Scientist: The target is a DUF721 domain-containing protein: MRRKSRKSKPISISDLTSEIYKSEKISRKIDSIEILNSWNQITNKLIQDRTEKVYVSEKRKVFIKVSSAPLRNELENNKKKLLKELQKRHNSIEEIFFT

The starting design is a 70-residue minibinder: STIPEQAQAYIDALESQEELDPAVMVGALQLARRAVRDKVSEPEAIRFIKRLLYVLIRKLTESDKADEQQ

Predicted complex (target, then binder):
């Protein structure tokens, strides 16, 4: 009786998660979502409502698109503090850019 | 609550939302990561985590098309 002919079908959770992260597009999307979540944890509602997009370009640069020019300018004045707060949660981040 | 119950709750939340909720997405990813870390081997728990991951990938793929013009 041969049961082994069908035993390789199940993919472990570890295999599936590793396969997800092998896709560069998916991995960058996941990174962007995790950073957006952290951004929402360190910012207030006013900033969150005016944050249009957070995305990671080439893994170490984070771009934060903001719909208000006065707010963008204020965030720029606080860039070092905001970068440090994000780095506490995501140690691979080198720079943030407000666009 | 059990892993199947938690995974189903994340699936329901992801399916009920038109836009990606980053807190829900991160929570779902964290559940899967904890299951790997804790070496969860129960077949039912594994099935529900796999279903959650497929839903998550689908939502990421759908968001990618909606957000980008490629």
């Amino acid at each position: 009786m041969r049961r082994k002919s069908r035993k390789s079908k199940p993919i472990s959770i570890s295999d599936l998660t590793s396969e997800i992260y092998k896709s560069e597009k998916i991995s960058r999307k996941i990174d962007s979502i995790e950073i957006l979540n952290s951004w929402n944890q360190i910012t207030n509602k006013l900033i969150q409502d005016r944050t249009e997009k957070v995305y990671v370009s080439e893994k170490r640069k984070v771009f934060i698109k903001v719909s208000s020019a006065p707010l963008r300018n204020e965030l720029e004045n606080n860039k070092k503090k905001l970068l440090k707060e994000l780095q506490k949660r995501h140690n691979s981040i080198e720079e943030i850019f407000f666009t | 609550s059990t892993i199947p119950e938690q995974a189903q709750a994340y699936i329901d939340a992801l399916e009920s939302q038109e836009e990606l909720d980053p807190a829900v997405m991160v929570g779902a990813l964290q559940l899967a990561r904890r299951a790997v870390r804790d070496k969860v081997s129960e077949p039912e728990a594994i099935r529900f985590i796999k279903r959650l991951l497929y839903v998550l990938i689908r939502k990421l793929t759908e968001s990618d098309k909606a957000d980008e013009q490629q």

Where do they meet?

Colleague: The binder's second and third helices cover a mostly helical site. There the target offers hydrophobic side chains, including Ile13, Leu16, Ile20 and Ile30, alongside Tyr21 and the charged Lys29 and Glu34. All these structures are modeled, so every binding effect is a prediction rather than a measurement.

Scientist: Call the best design so far the parent. Does changing the binder's Val26 to Met damage binding?

Colleague: It does; predicted binding suffers badly. Valine, in helix 2, rests against target Glu34 and Asn37, whereas the mutant has no reliable bound arrangement. Methionine's long, flexible chain may fit poorly here.

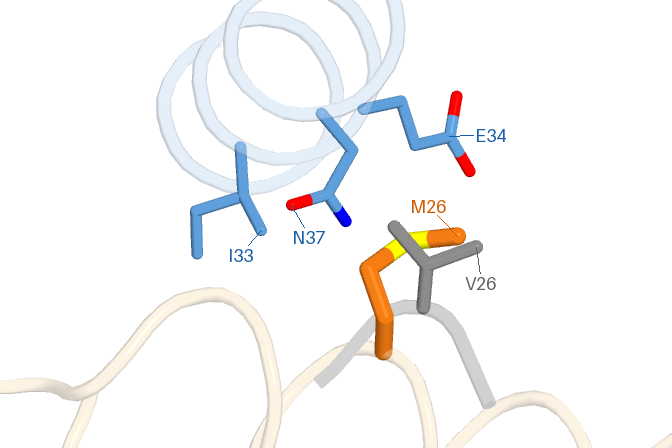
Val26 to Met beside target Ile33, Glu34 and Asn37, with the old side chain gray, the new one orange and target residues blue. The close-ups each come from a single predicted structure, whose polar contacts are dashed; the text follows the consensus of the predictions, so the two can differ.

Scientist: Is Ser63 to Tyr enhancing, neutral or detrimental?

Colleague: Neutral, by prediction, so serine stays. This helix 3 position trades a hydrogen bond to target Lys29 for packing against it, while binder Asp64 gains a salt bridge to that lysine. The changes may offset each other.

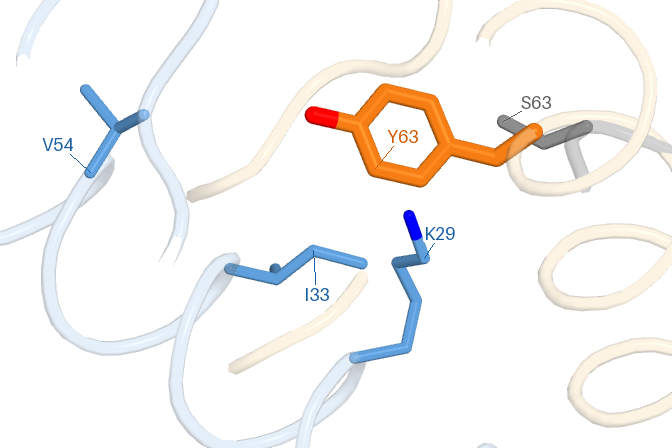
Ser63 to Tyr, with target Lys29, Ile33 and Val54.

Scientist: Does Ile57 to Lys improve affinity?

Colleague: Yes, predicted affinity improves, and this mutant becomes the parent. Lysine keeps this helix 3 position's contact with target Ile20 and adds a salt bridge to Glu19. Its hydrocarbon stem and charged tip seem suited to that mixed surface.

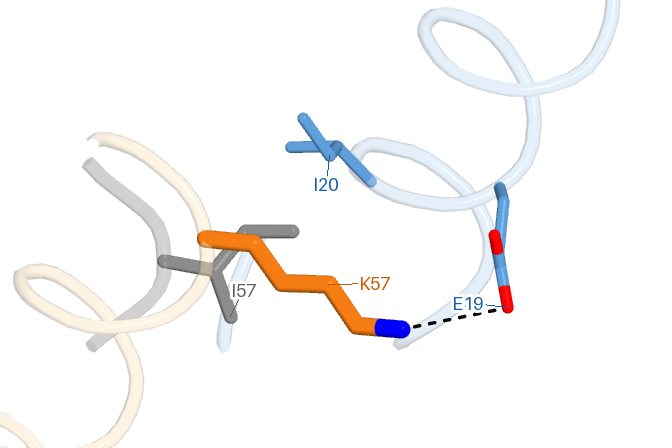
Ile57 to Lys, with target Glu19 and Ile20.

Scientist: Would the Lys50 to Trp mutant bind less well than the parent?

Colleague: Yes, less well in the model. Lysine, in helix 3, hydrogen-bonds to the backbone of target Ile11 and touches Ser12 and Ile13. Tryptophan lies against target Leu16 instead, apparently too little compensation.

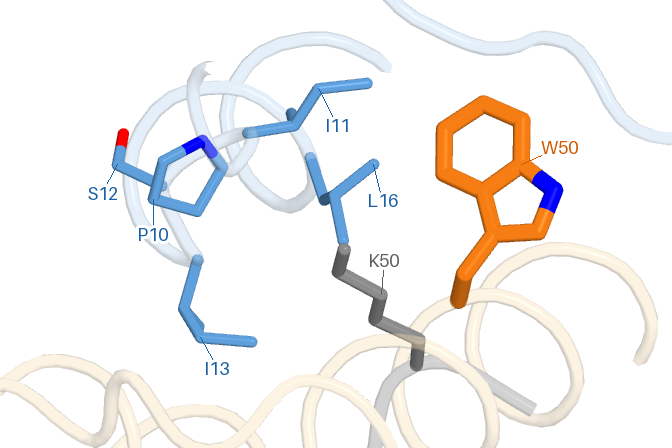
Lys50 to Trp, with target Ile11, Ser12, Ile13 and Leu16.

Scientist: Which direction does binding move with Arg33 to Trp?

Colleague: Sharply downward, as computed. From helix 2, arginine lies against target Tyr21, hydrogen-bonds to it and forms a salt bridge with Glu34. The mutant finds no dependable placement, perhaps because the rigid rings are hard to accommodate.

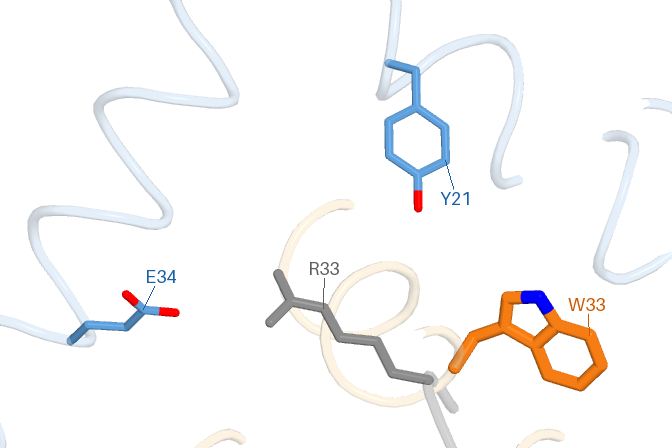
Arg33 to Trp, with target Tyr21 and Glu34.

Scientist: Assess whether Tyr54 to Ile damages binding.

Colleague: It does; modeled binding suffers. Tyrosine reaches from helix 3 to target Leu16, while isoleucine makes no lasting contact, probably for lack of reach. Binder Lys50 also loses its packing against target Ile13.

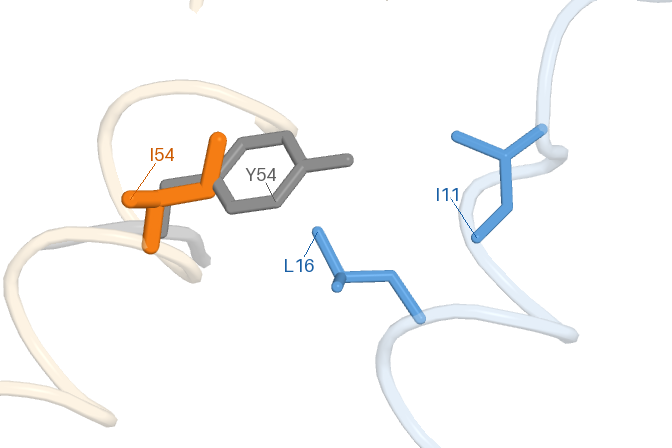
Tyr54 to Ile, with target Ile11 and Leu16.

Scientist: How would you classify Val26 to Leu?

Colleague: Neutral in the predictions, so valine remains. Both side chains meet target Ile33, Glu34 and Asn37. Since leucine is tolerated, methionine's problem looks more like shape or flexibility than size alone.

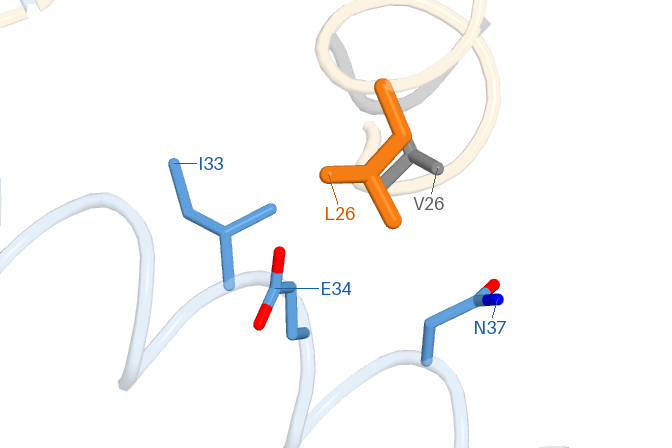
Val26 to Leu, with target Ile33, Glu34 and Asn37.

Scientist: Tell me whether Leu53 to Phe improves affinity.

Colleague: No, predicted affinity drops. Leucine, in helix 3, sits among target Ile13, Leu16 and Ile20. Phenylalanine exchanges Ile13 for Thr17, and binder Lys57 loses touch with target Ile20. The ring may disturb a closely fitted hydrophobic patch.

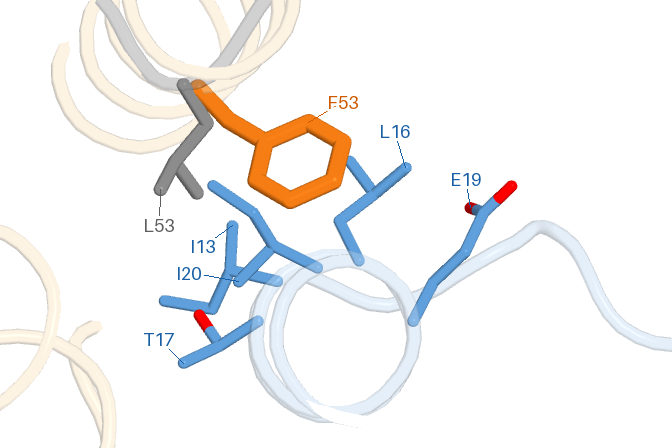
Leu53 to Phe, with target Ile13, Leu16, Thr17 and Ile20.

Scientist: Would Leu60 to Val weaken binding?

Colleague: Yes, greatly, by prediction. Both residues contact target Ile26 and Ile30 from helix 3, and valine adds Lys29, so local contacts don't explain it. Elsewhere, binder Leu29 and Lys50 lose target Ile30 and Ile13 respectively, suggesting that the shorter side chain changes how the helices sit.

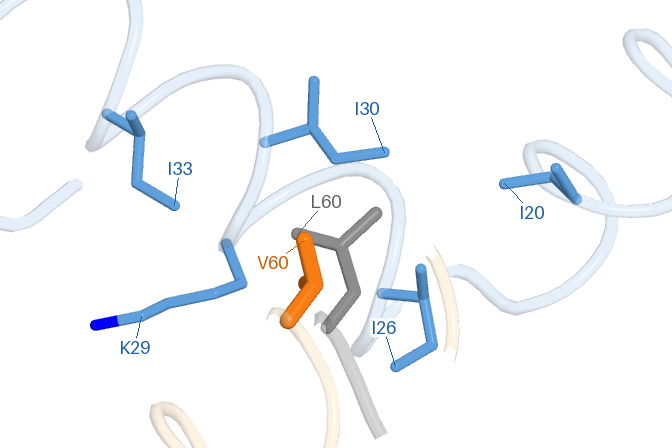
Leu60 to Val, with target Ile26, Lys29 and Ile30.

Scientist: Which way does binding go with Arg33 to Phe?

Colleague: Steeply downward in the model. As with tryptophan, no convincing complex emerges to compare with arginine's hold on target Tyr21 and Glu34. Aromatic bulk may be the shared difficulty.

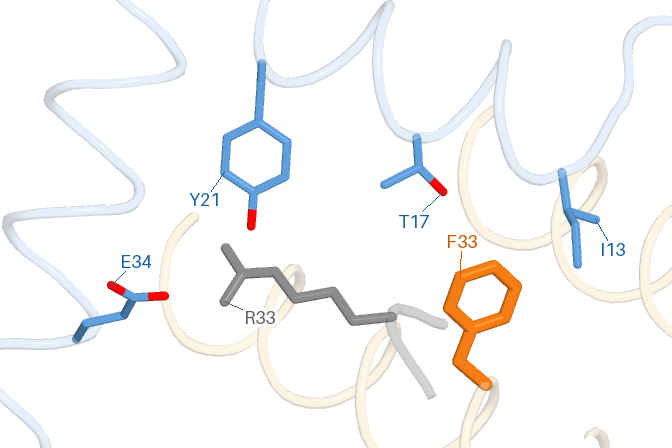
Arg33 to Phe, overlaid on the parent's pose, with target Ile13, Thr17, Tyr21 and Glu34.

Scientist: Does Leu56 to Ile damage binding?

Colleague: It doesn't; predicted binding improves, and the substitution is carried forward. Leucine in this helix 3 position has no consistent target contact, and isoleucine only grazes target Ile20. So faint a contact hardly explains the gain.

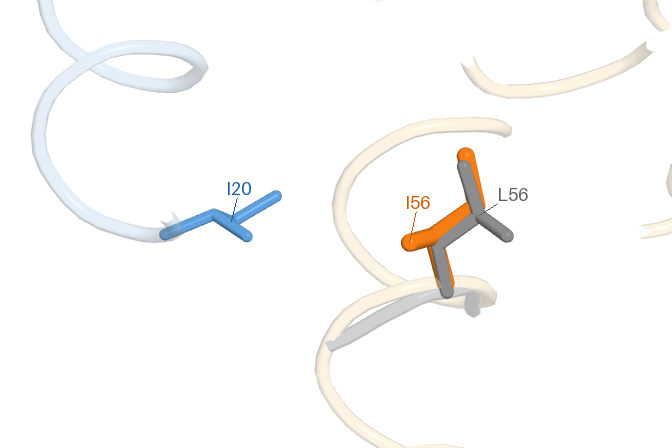
Leu56 to Ile, with target Ile20.

Scientist: Classify the effect of Glu68 to Asp.

Colleague: Neutral, as modeled, and the parent stands. The shorter aspartate loses glutamate's salt bridge to target Lys25, suggesting that this pairing at the end of helix 3 contributes little.

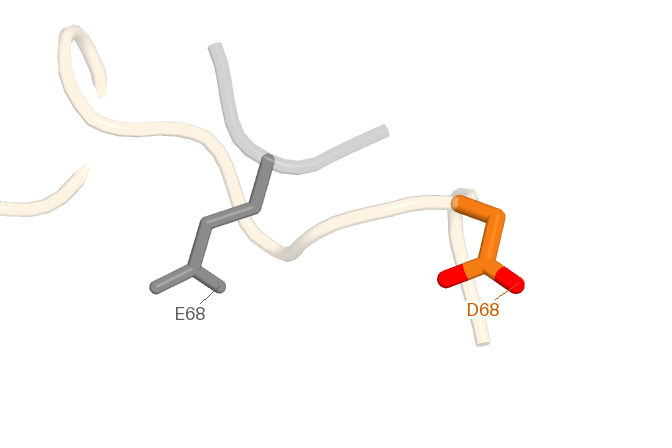
Glu68 to Asp, with the parent overlaid on the mutant's pose and no target residue near enough to draw.

Scientist: Does Pro22 to Leu raise affinity?

Colleague: No, computed affinity falls a long way. Proline, in helix 2, nestles against target Leu36 and Asn37. Leucine keeps the first contact but swaps Asn37 for target Ile33. Proline's compact ring or its backbone constraint may help seat this helix.

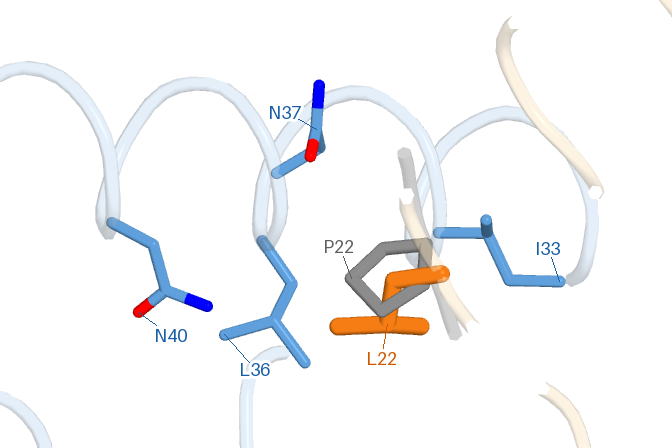
Pro22 to Leu, with target Ile33, Leu36, Asn37 and Asn40.

Scientist: Would the Asp64 to Val mutant bind less well than the parent?

Colleague: No, it is expected to bind better, and it becomes the parent. Aspartate, in helix 3, touches target Lys25; valine touches both Lys25 and Lys29, although binder Lys50 loses target Leu16. Valine plausibly suits the lysines' hydrocarbon stems, so a positive residue need not call for an acidic partner.

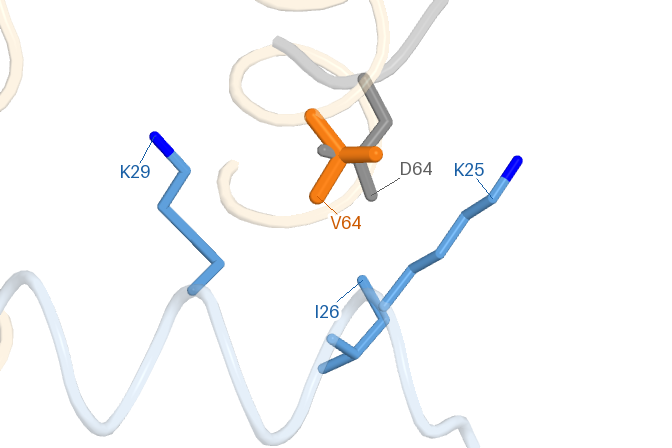
Asp64 to Val, with target Lys25, Ile26 and Lys29.

Scientist: Where does binding move with Arg33 to Ile?

Colleague: Nowhere much; the prediction stays flat, and arginine is retained. Isoleucine still packs against target Tyr21, without the hydrogen bond or the salt bridge to Glu34. Those polar links seem dispensable in this parent, which points to shape as the trouble with the aromatics.

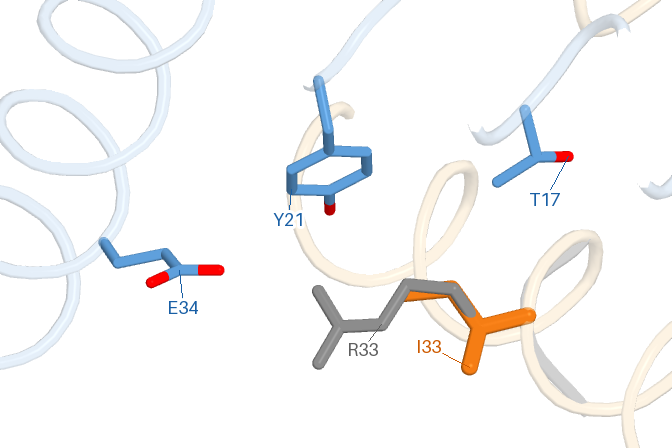
Arg33 to Ile, with target Thr17, Tyr21 and Glu34.

Scientist: Assess whether Glu68 to Ala harms binding.

Colleague: It doesn't; modeled binding is stable, and glutamate stays. Like aspartate, alanine gives up the salt bridge to target Lys25 at no evident cost, perhaps because water competes well for exposed charges.

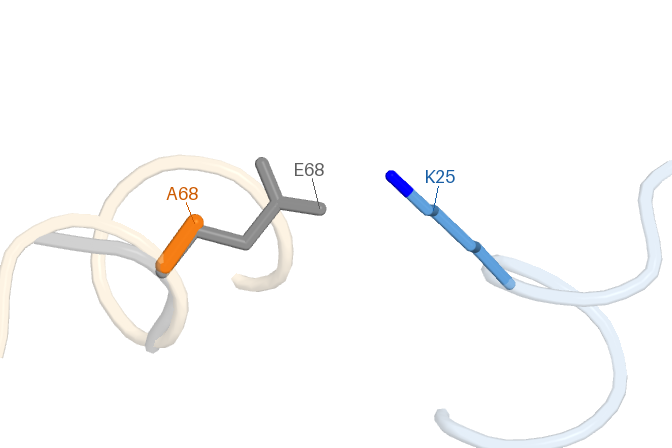
Glu68 to Ala, with target Lys25.

Scientist: Is Leu20 to Phe enhancing, neutral or detrimental?

Colleague: Neutral, by prediction, leaving the parent unchanged. Either residue in this binder loop leans on target Ile33. Binder Leu53 picks up target Thr17, with no apparent benefit.

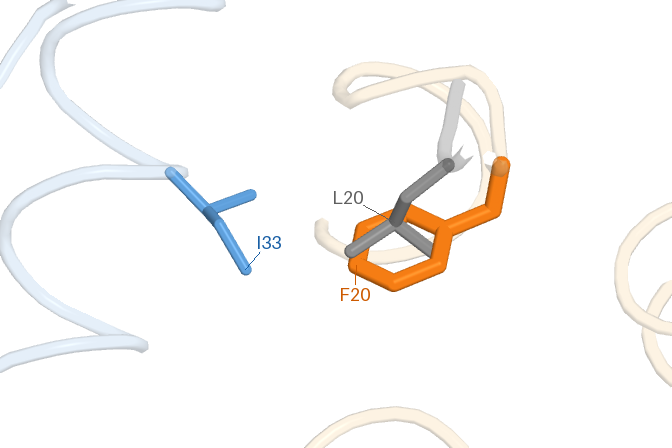
Leu20 to Phe, with target Ile33.

Scientist: Which design is best overall?

Colleague: The one combining Ile57 to Lys, Leu56 to Ile and Asp64 to Val, predicted to bind far better than the start: STIPEQAQAYIDALESQEELDPAVMVGALQLARRAVRDKVSEPEAIRFIKRLLYVIKRKLTESVKADEQQ

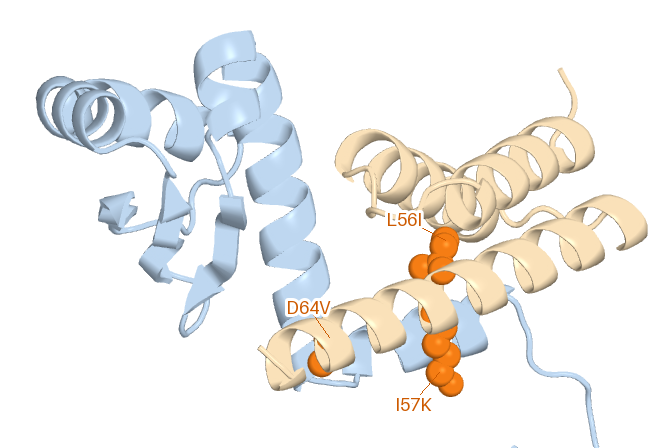
The final complex, with the target pale blue, the binder pale orange and side chains that differ from the start as orange spheres.

Scientist: What does this target want from a binder?

Colleague: The predictions favor closely fitted aliphatic side chains across its hydrophobic face: binder Leu53 against target Ile13, Leu16 and Ile20, and binder Leu60 against target Ile26 and Ile30. Beside them, binder Lys50 supplies a backbone hydrogen bond and Tyr54 reaches target Leu16. Where the target mixes charge with hydrocarbon, they favor binder Lys57 by target Glu19 and binder Val64 along the target's lysines. Isoleucine is preferred at binder position 56, for unclear reasons.

On the binder's helix 2, they favor Pro22, valine or leucine at 26, and arginine or isoleucine at 33. Binder positions 20, 63 and 68 look more forgiving. The predictions argue against aromatics at 33, 50 and 53, methionine at 26, leucine at 22, and shortening Tyr54 or Leu60.